A tyrosine in a surface loop is the most distinctive residue of this site on the fimbrial chaperone protein of Glaesserella parasuis. The binder is an antibody Fv, and its heavy-chain loops gather around that ring. All structures and outcomes here are computed rather than measured, so experiments could tell a different story.

Target sequence: MQWLKTAKGVVVDNQTPYFITYQSVKLGNAYLPNSEMVAPFSSKTLILKGKVSGSRVNWEAINDFGGTEKGEAVLR

Starting design: VH: QVQLQQWGAGLLKPSETLSLTCAVYGGSFSGYAWSWIRQPPGKGLEWIGEILSSGTTFYNPSLKSRVTMSVDTSKNQFSLKVSSVTAADTAVYFCARHKILSLAMAVWGKGTTVTVSS VL: QSVLTQPPSASGTPGQRVSISCSGSSSNIGSLSVWWYQQLPGTAPKLLIFDNDKRPSGVPDRFSGSKSGTSASLAISGLRSEDEADYYCAAPDRSLGMLVFGTGTKVTVL

The predicted pose of the binder on its target:
């Protein structure tokens, strides 16, 4: 997974063969207002609500086979 | 600490079916992809495929017609079958796992040597 | 089929720097991340580098990874006798829909 900062949020690059649903994405005080699904091997722009600042994203995701993961990533 | 223990028949005749099992100890079975990788003597690593705890499979296209993987979630086990074996299937077979959002295989079994006689 | 190609061998003396290349294509290294595995004689592979350049806990900082274009590189600085092993790059391939291992490099410490 790769994460890139944008003016209005982040771009997530799904480097897996799986559908990934992000239930939570936070960057400073900005947050993802609704769950977003990212298709295999594709990128998706996630528009965050609030002021986009900082370089560390916190995320929570589920996948199509019932797994749940939480993590952090450092933006480029 | 998560450990993978693997077993199965090590000596086969041509045309038989290879069958290996890998059991997960000290950790969760759900939330991971469960992989099989093989290494012929003196050669490199070959990804055979993976199975998710849901039963969803992804196979190496060059082996897909002969490969079947399965899970037994009640036993925290996953299995590999390779049908119609030949000498080219002689290898050390490893099981491994990775998290869903990472393709990094951080936990490996110790390997099972499988020899197909001529 | 896309194959990740590595030199079959590399060598150095203790304390030297050894670099191992991994050549791929736009369907793998060119657009996706690269992993590196160390395989000591008679053992299972061990994760050495993930996400191009990150080290798992317990991996010494003398191991470093990088990529440029469709190629990746593993560098071992301050080479030690215990670094004598086989090294494999790995990446997903978008066209094959699978994980691919490189051809492997045997590192010898002279």
């Amino acid at each position: 997974m790769q994460w890139l900062k944008t003016a209005k949020g982040v771009v997530v690059d799904n480097q897996t063969p799986y559908f990934i649903t992000y239930q939570s994405v936070k960057l400073g005080n900005a947050y993802l207002p609704n769950s977003e699904m990212v298709a295999p091997f594709s990128s998706k722009t996630l528009i965050l609500k609030g002021k986009v600042s900082g370089s560390r994203v916190n995320w929570e995701a589920i996948n199509d086979f019932g797994g749940t993961e939480k993590g952090e990533a450092v933006l480029r | 600490q998560v450990q993978l223990q693997q077993w199965g028949a090590g000596l086969l005749k041509p045309s038989e079916t290879l069958s290996l099992t890998c059991a997960v100890y000290g950790g969760s079975f759900s939330g991971y992809a469960w992989s099989w990788i093989r290494q012929p003597p003196g050669k490199g690593l070959e990804w055979i495929g993976e199975i998710l705890s849901s039963g969803t499979t992804f196979y190496n296209p060059s082996l897909k017609s002969r490969v079947t993987m399965s899970v037994d979630t009640s036993k925290n086990q996953f299995s590999l079958k390779v049908s119609s074996v030949t000498a080219a299937d002689t290898a050390v077979y490893f099981c491994a796992r990775h998290k869903i959002l990472s393709l990094a295989m951080a936990v490996w079994g110790k390997g099972t040597t499988v020899t197909v006689s001529s | 089929q896309s194959v990740l190609t590595q030199p079959p061998s590399a060598s150095g003396t203790p304390g030297q720097r050894v670099s191992i290349s991994c050549s791929g294509s736009s369907s793998n290294i060119g657009s996706l991340s690269v992993w590196w595995y160390q395989q000591l004689p008679g053992t299972a592979p061990k994760l050495l580098i993930f996400d191009n350049d990150k080290r798992p806990s317990g991996v010494p900082d003398r191991f470093s990874g990088s990529k440029s274009g469709t190629s990746a590189s593993l560098a071992i600085s301050g080479l030690r006798s215990e670094d004598e092993a086989d090294y494999y790059c790995a990446a997903p391939d978008r066209s094959l829909g699978m994980l691919v291992f490189g051809t492997g490099t045997k590192v010898t410490v002279l």

Residues are numbered sequentially along each chain, not by an antibody convention. The tyrosine is target Y18, and it meets heavy-chain E50, L52, F58, H98 and I100. CDR-H3 also reaches target W59 and E69, while the light chain covers target Q2, Q15 and F41. Each design is made from the current lead, the best so far, beginning with the starting design.

Heavy-chain I100, in CDR-H3, lies against target Y18, N63 and F65. Does I100V undermine what the current lead already does well? Yes, binding is predicted to suffer. The variant has no reliable pose, so its contacts are unknown, though valine may be too short to fill this space.

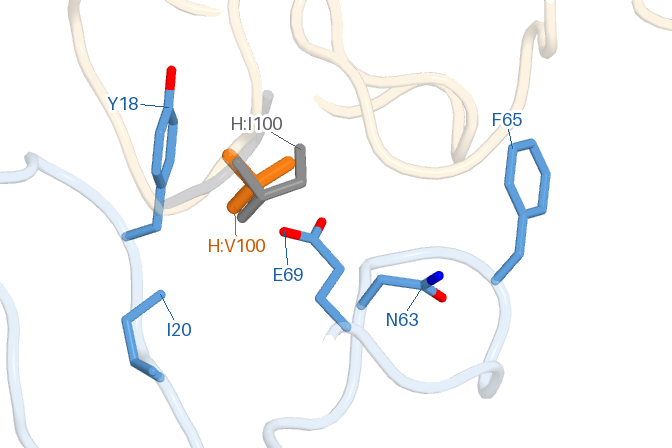
Heavy-chain I100V near target Y18, N63 and F65, with the old side chain gray, the new one orange and target residues blue. Here and below, any dashes link polar atoms that lie close in one sampled model; the discussion ignores those that don't recur across predictions.

Beside heavy-chain I100 and its contact with target Y18, heavy-chain L101 rests on target M1, I20, W59 and E69. Is the I100L/L101N variant a stronger binder? No, it is modelled as weaker, with no clear placement. Putting an amide on a largely nonpolar patch could be costly, but the two edits cannot be separated.

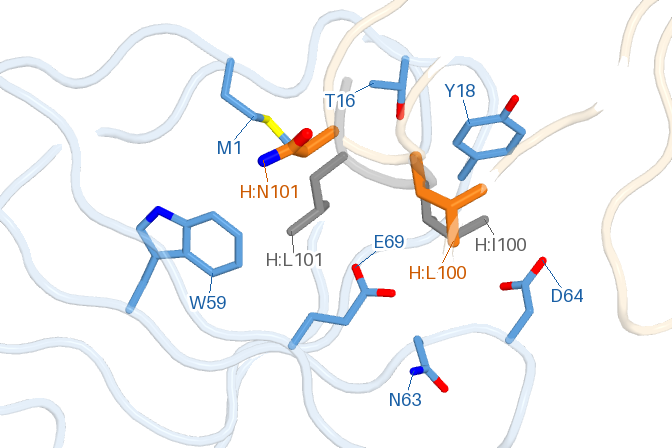
Heavy-chain I100L/L101N with target M1, Y18, W59 and E69.

Light-chain P92, in CDR-L3, touches target F41. Would light-chain P92R, together with the same heavy-chain I100L/L101N pair, compromise the binder's hold? Unlikely; the hold is predicted to tighten, and this design becomes the current lead.

Light-chain R92 lies on target P17. Heavy-chain L100 contacts target Y18, while heavy-chain N101 touches target M1 and W59 and hydrogen-bonds to Y22. Both heavy-chain residues bond through their backbones to target E69, and heavy-chain H98 now hydrogen-bonds to target Y18. Since the pair alone fares worse, P92R makes the difference in this setting, perhaps by helping CDR-H3 settle where its polar groups find partners.

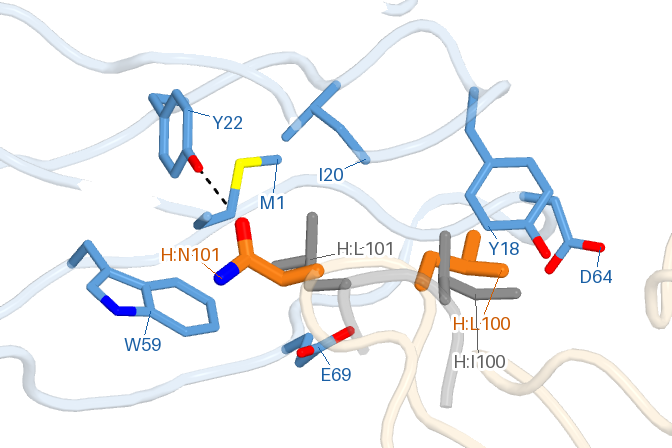
The heavy-chain I100L/L101N edits with target Y18, Y22, W59 and E69.

Heavy-chain K99, in CDR-H3, leans on target E69. Does K99H represent an improvement in binding? No, the prediction is a regression. No dependable pose emerges, but a shorter, mostly neutral histidine plausibly suits the acidic neighbour less well than a flexible, positive lysine.

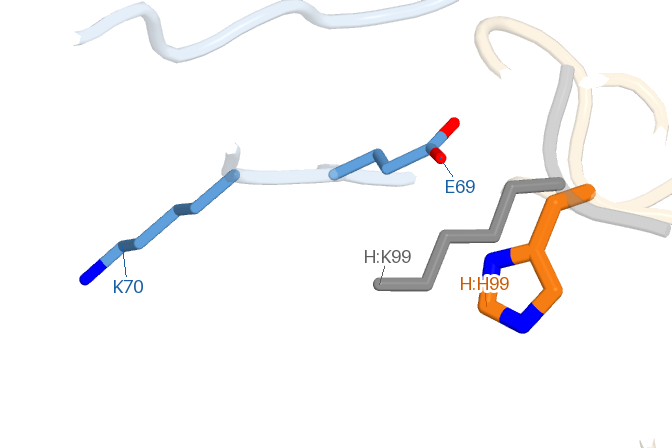
Heavy-chain K99H beside target E69 and K70.

In CDR-H2, heavy-chain E50 hydrogen-bonds to target Y18, and heavy-chain L52 touches target Y18 and D64. Should we worry that E50Y/L52Y might wreck binding? Yes, binding is predicted to worsen sharply, and the variant cannot be placed with confidence. Two added rings may crowd the target tyrosine, which also loses its carboxylate partner.

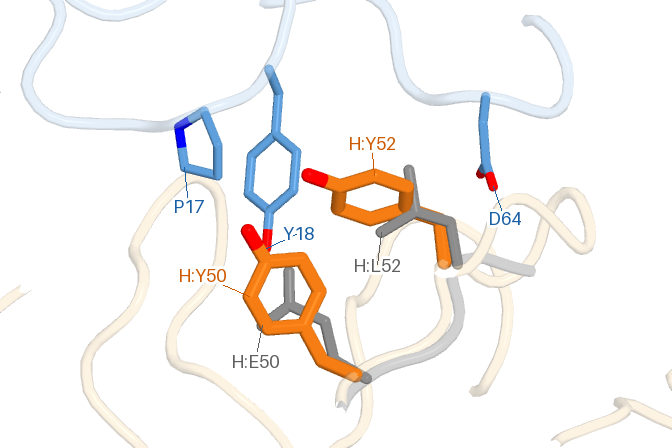
Heavy-chain E50Y/L52Y laid onto the earlier design's pose, with target P17, Y18 and D64.

Heavy-chain L52 meets target Y18 and D64, heavy-chain S53 meets target F65, and light-chain R94 meets target F41. Does the antibody bind better with heavy-chain L52F/S53N and light-chain R94F? No, its computed binding is far worse, and its pose is uncertain. An aromatic residue at heavy-chain 52 again accompanies a large loss, which suggests crowding, although neither design isolates that edit.

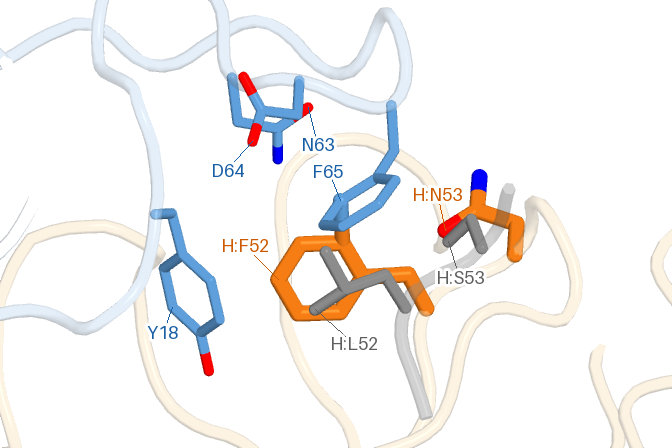
Heavy-chain L52F/S53N with target Y18, D64 and F65.

Heavy-chain S53 touches target F65, while the amide of heavy-chain N101 bonds to target Y22. Does S53G/N101L undermine the current lead? No, it keeps pace in the predictions, and the lead stays unchanged. G53 has no lasting contact. L101 gives up the bond to target Y22 but covers M1, I20 and W59 and keeps the backbone bond to E69. Nonpolar contact may make up for what is lost.

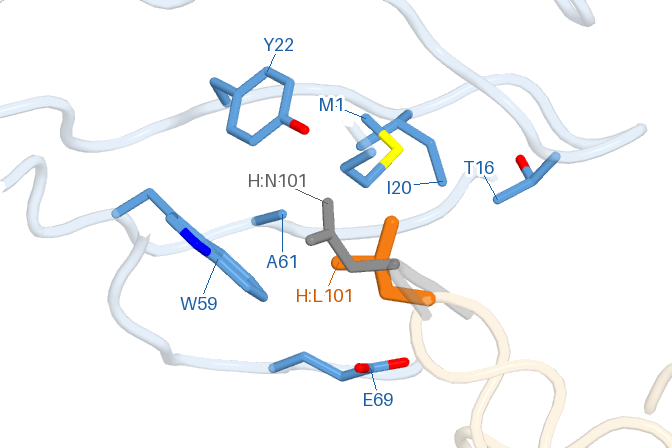
Heavy-chain N101L among target M1, I20, Y22, W59 and E69.

Heavy-chain H98, at the start of CDR-H3, hydrogen-bonds to target Y18. Is the H98M variant a stronger binder? No, it is expected to be weaker. Methionine only grazes the tyrosine, and heavy-chain K99 loses target E69, although heavy-chain F58 gains target P17. The polar ring of histidine probably suits Y18 better than a flexible thioether does.

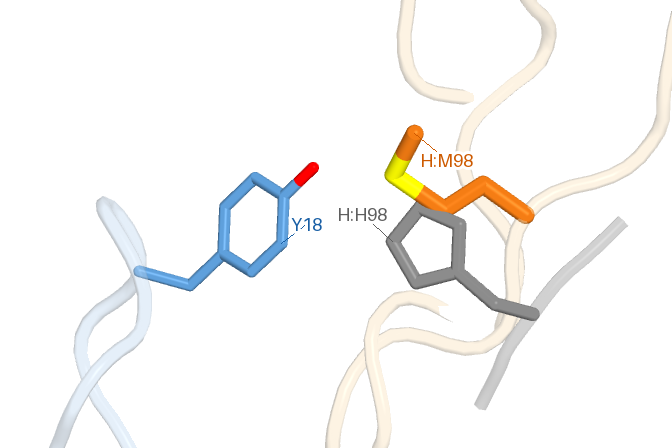
Heavy-chain H98M next to target Y18.

Heavy-chain N101 sits on target M1 and W59 and bonds to Y22 and E69. Would N101F compromise the hold? Yes, the modelled hold loosens. Phenylalanine spreads over target M1, I20, W59, N63 and E69, but makes neither hydrogen bond. Leucine here keeps the backbone bond, so the larger ring may be nudging the loop out of position.

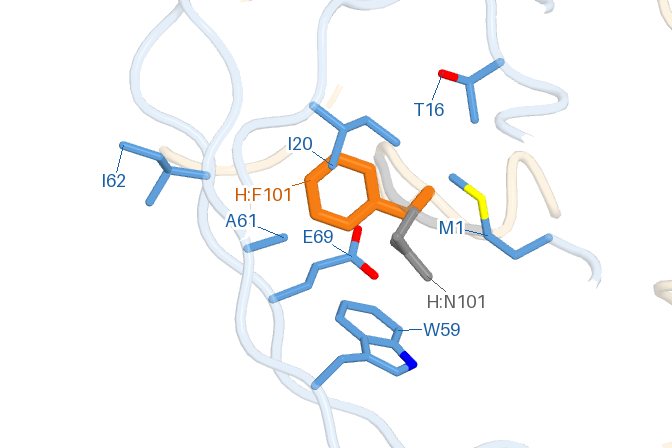
Heavy-chain N101F with target M1, I20, W59 and E69.

Further along CDR-H3, heavy-chain L103 contacts target T16 and Y18. Does L103H improve binding? No, it is a predicted step back. Histidine keeps only T16. Light-chain R92 gains a hydrogen bond to target Y18, but heavy-chain N101 loses its backbone bond to target E69, suggesting that a rigid ring here disturbs the loop.

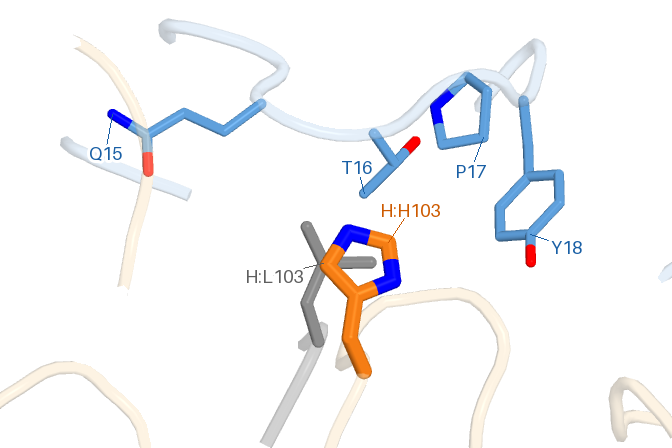
Heavy-chain L103H near target T16, P17 and Y18.

Heavy-chain A33, in CDR-H1, hardly reaches target Y18, and light-chain S33, in CDR-L1, hydrogen-bonds to target Q15. Is there reason to fear heavy-chain A33V with light-chain S33N? No, the pair is predicted to enhance binding, and both edits enter the current lead.

The larger valine now presses on target Y18. The asparagine bonds to target Q2, lies against Q15 and keeps the backbone bond to it. Light-chain R92 also gains a hydrogen bond to target Y18, as heavy-chain H98 trades its own for packing. Either edit could be supplying useful reach.

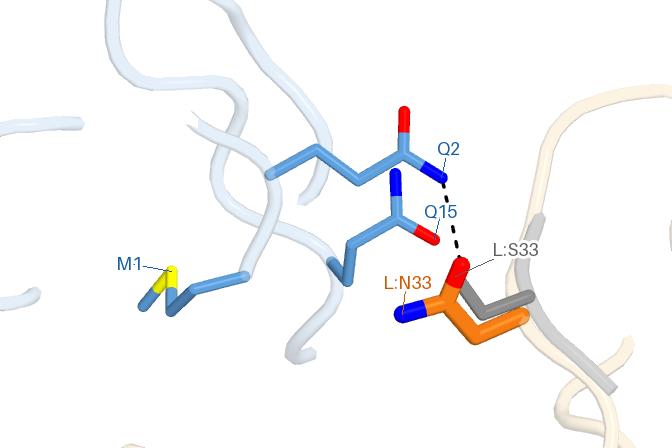
Light-chain S33N with target M1, Q2 and Q15.

Light-chain N33 now spans target Q2 and Q15. Does the antibody bind better with N33S alone? No, it binds worse in the model, so asparagine contributes in its own right. Serine still hydrogen-bonds to both glutamines, and the difference may lie in the fuller packing of asparagine against Q15.

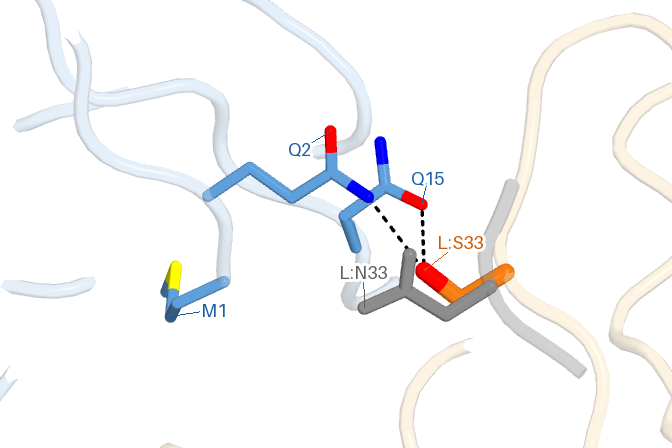
Light-chain N33S with target M1, Q2 and Q15.

Heavy-chain G31, in CDR-H1, skims target N63, D64, F65 and E69, while light-chain R94 rests on target F41 and bonds to its backbone. Does heavy-chain G31R with light-chain R94P undermine the current lead? Yes, predicted binding falls. R31 merely brushes target N63 and T68. P94 still touches target F41 but cannot donate a hydrogen bond, which may account for part of the loss.

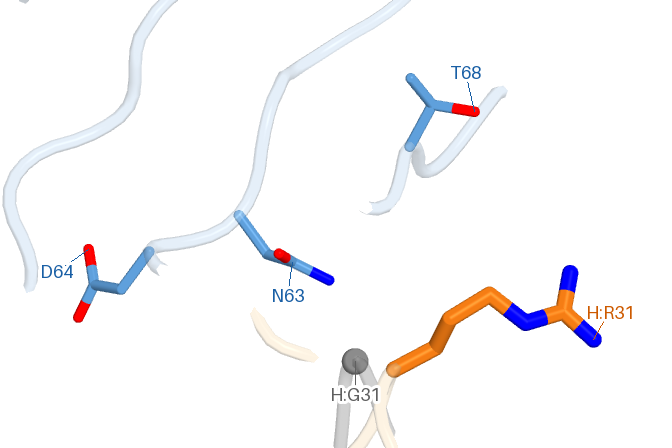
Heavy-chain G31R near target N63, D64 and T68.

Heavy-chain V33 and E50 both lie against target Y18, and E50 also hydrogen-bonds to it. Is the V33I/E50P variant a stronger binder? No, it is predicted to be far weaker, with no trustworthy pose. Proline removes the carboxylate and may distort the backbone, while isoleucine could crowd the ring. Like E50Y, this replacement of E50 comes with a second edit, so the blame is uncertain.

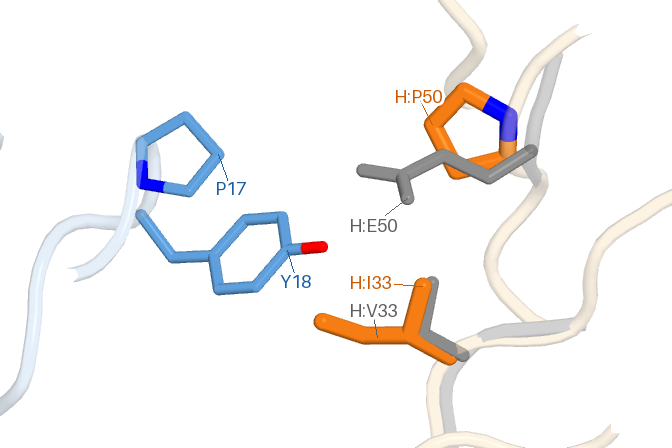
Heavy-chain V33I/E50P laid onto the earlier design's pose, with target P17 and Y18.

Light-chain R92 runs along target P17 and hydrogen-bonds to Y18. Would R92I compromise the hold? Yes, and severely, according to the prediction. Isoleucine touches target F41 instead, as the original proline does, and heavy-chain L52 loses target Y18. The position seems to need the length and polar tip of arginine.

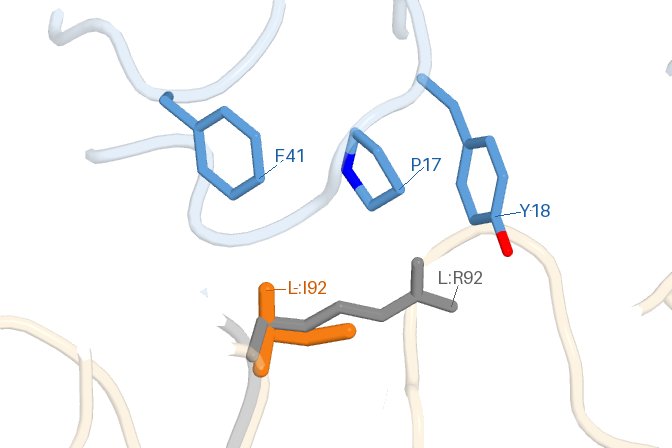
Light-chain R92I with target P17, Y18 and F41.

Heavy-chain L103 still contacts target T16 and Y18. Does L103G represent an improvement in binding? Yes, a computed improvement, and this design becomes the current lead. Glycine makes no steady contact itself, but heavy-chain F58 gains target P17 and light-chain N33 adds a hydrogen bond to target Q15. Compared with leucine or histidine, glycine may leave room for its neighbours to settle closer.

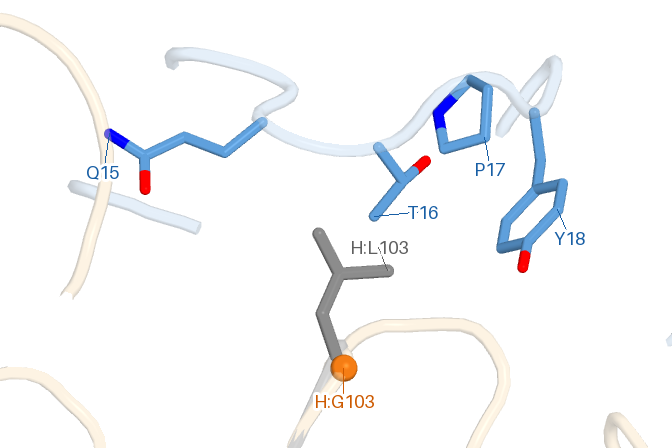
Heavy-chain L103G near target Q15, T16, P17 and Y18.

Heavy-chain L100 touches target Y18 and I20 and bonds through its backbone to E69. Light-chain S31 has a backbone bond to target Q15, and light-chain R92 engages target P17 and Y18. Should heavy-chain L100K with light-chain S31K/R92A worry us? Yes, binding is predicted to be much worse.

K100 gains a salt bridge to target D64, and K31 keeps its backbone bond. However, the backbone bonds from heavy-chain 100 and 101 to target E69 disappear, as does the contact from heavy-chain K99, and A92 touches only target F41. The result echoes R92I, though the loss cannot be assigned to one edit.

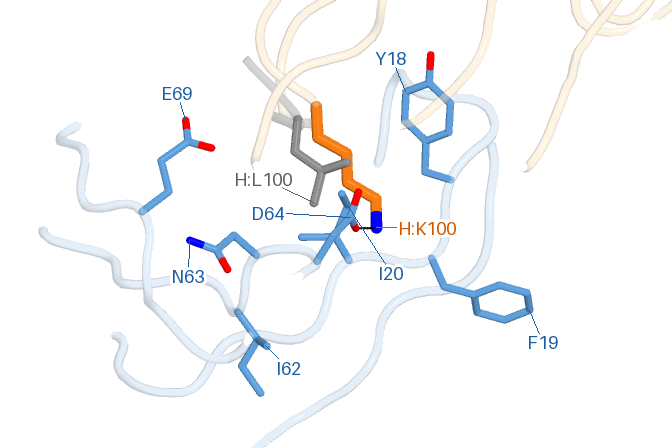
Heavy-chain L100K among target Y18, I20, D64 and E69.

Light-chain L32, in CDR-L1, lies against target Q15 and F41. Does the antibody bind better with L32F? No, modelled binding is far worse. Phenylalanine touches the same residues, but light-chain N33 loses a hydrogen bond to target Q15, and light-chain R92 loses its bond to target Y18. The extra bulk probably displaces these neighbours.

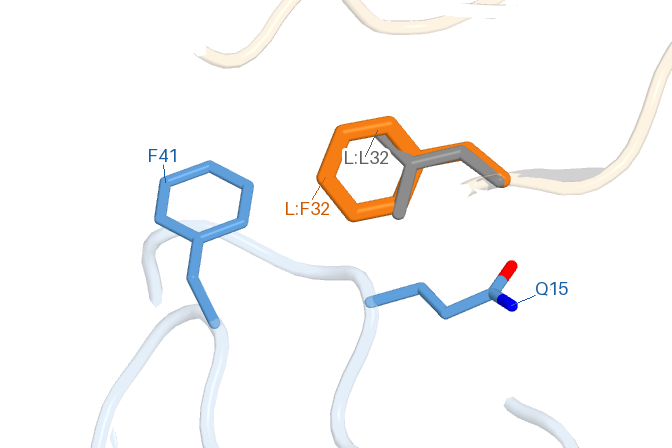
Light-chain L32F with target Q15 and F41.

The best design overall carries heavy-chain A33V/I100L/L101N/L103G and light-chain S33N/P92R. It is predicted to bind far better than the starting design, with moderate confidence in the modelled interface.

Final design: VH: QVQLQQWGAGLLKPSETLSLTCAVYGGSFSGYVWSWIRQPPGKGLEWIGEILSSGTTFYNPSLKSRVTMSVDTSKNQFSLKVSSVTAADTAVYFCARHKLNSGAMAVWGKGTTVTVSS VL: QSVLTQPPSASGTPGQRVSISCSGSSSNIGSLNVWWYQQLPGTAPKLLIFDNDKRPSGVPDRFSGSKSGTSASLAISGLRSEDEADYYCAARDRSLGMLVFGTGTKVTVL

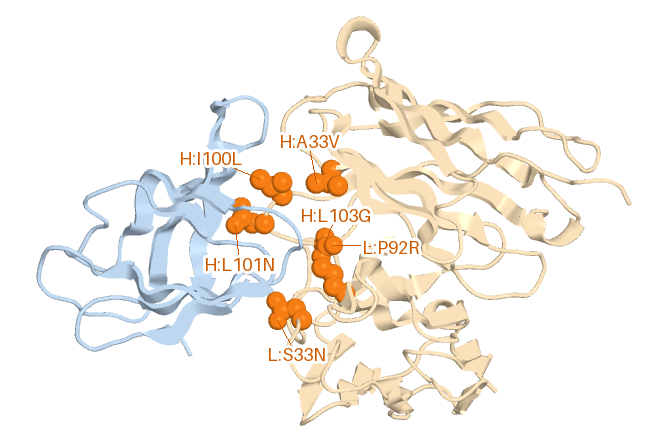
The whole final complex, with the target pale blue, the binder pale orange and the side chains that differ from the start as orange spheres.

The predictions favor a binder that surrounds target Y18 closely and offers it polar partners. That means a long, hydrogen-bonding arginine at light-chain 92 and histidine at heavy-chain 98. Heavy-chain E50, V33 and L52 add a carboxylate and modest aliphatic side chains, though their support comes only from combined edits.

Along CDR-H3, the predictions favor lysine at heavy-chain 99 and backbone bonds from 100 and 101 to target E69. Leucine fits at 100, asparagine or possibly leucine at 101, and glycine at 103. On the light chain, they favor asparagine at 33 for target Q2 and Q15, and leucine at 32 for target Q15 and F41, with R94 retained beside that phenylalanine.

They disfavor shorter, nonpolar replacements for light-chain R92, and rings at light-chain 32 or heavy-chain 99, 101 and 103, and perhaps 50 and 52. Against this target, extra bulk or a new salt bridge is not expected to pay when the surrounding hydrogen bonds are lost.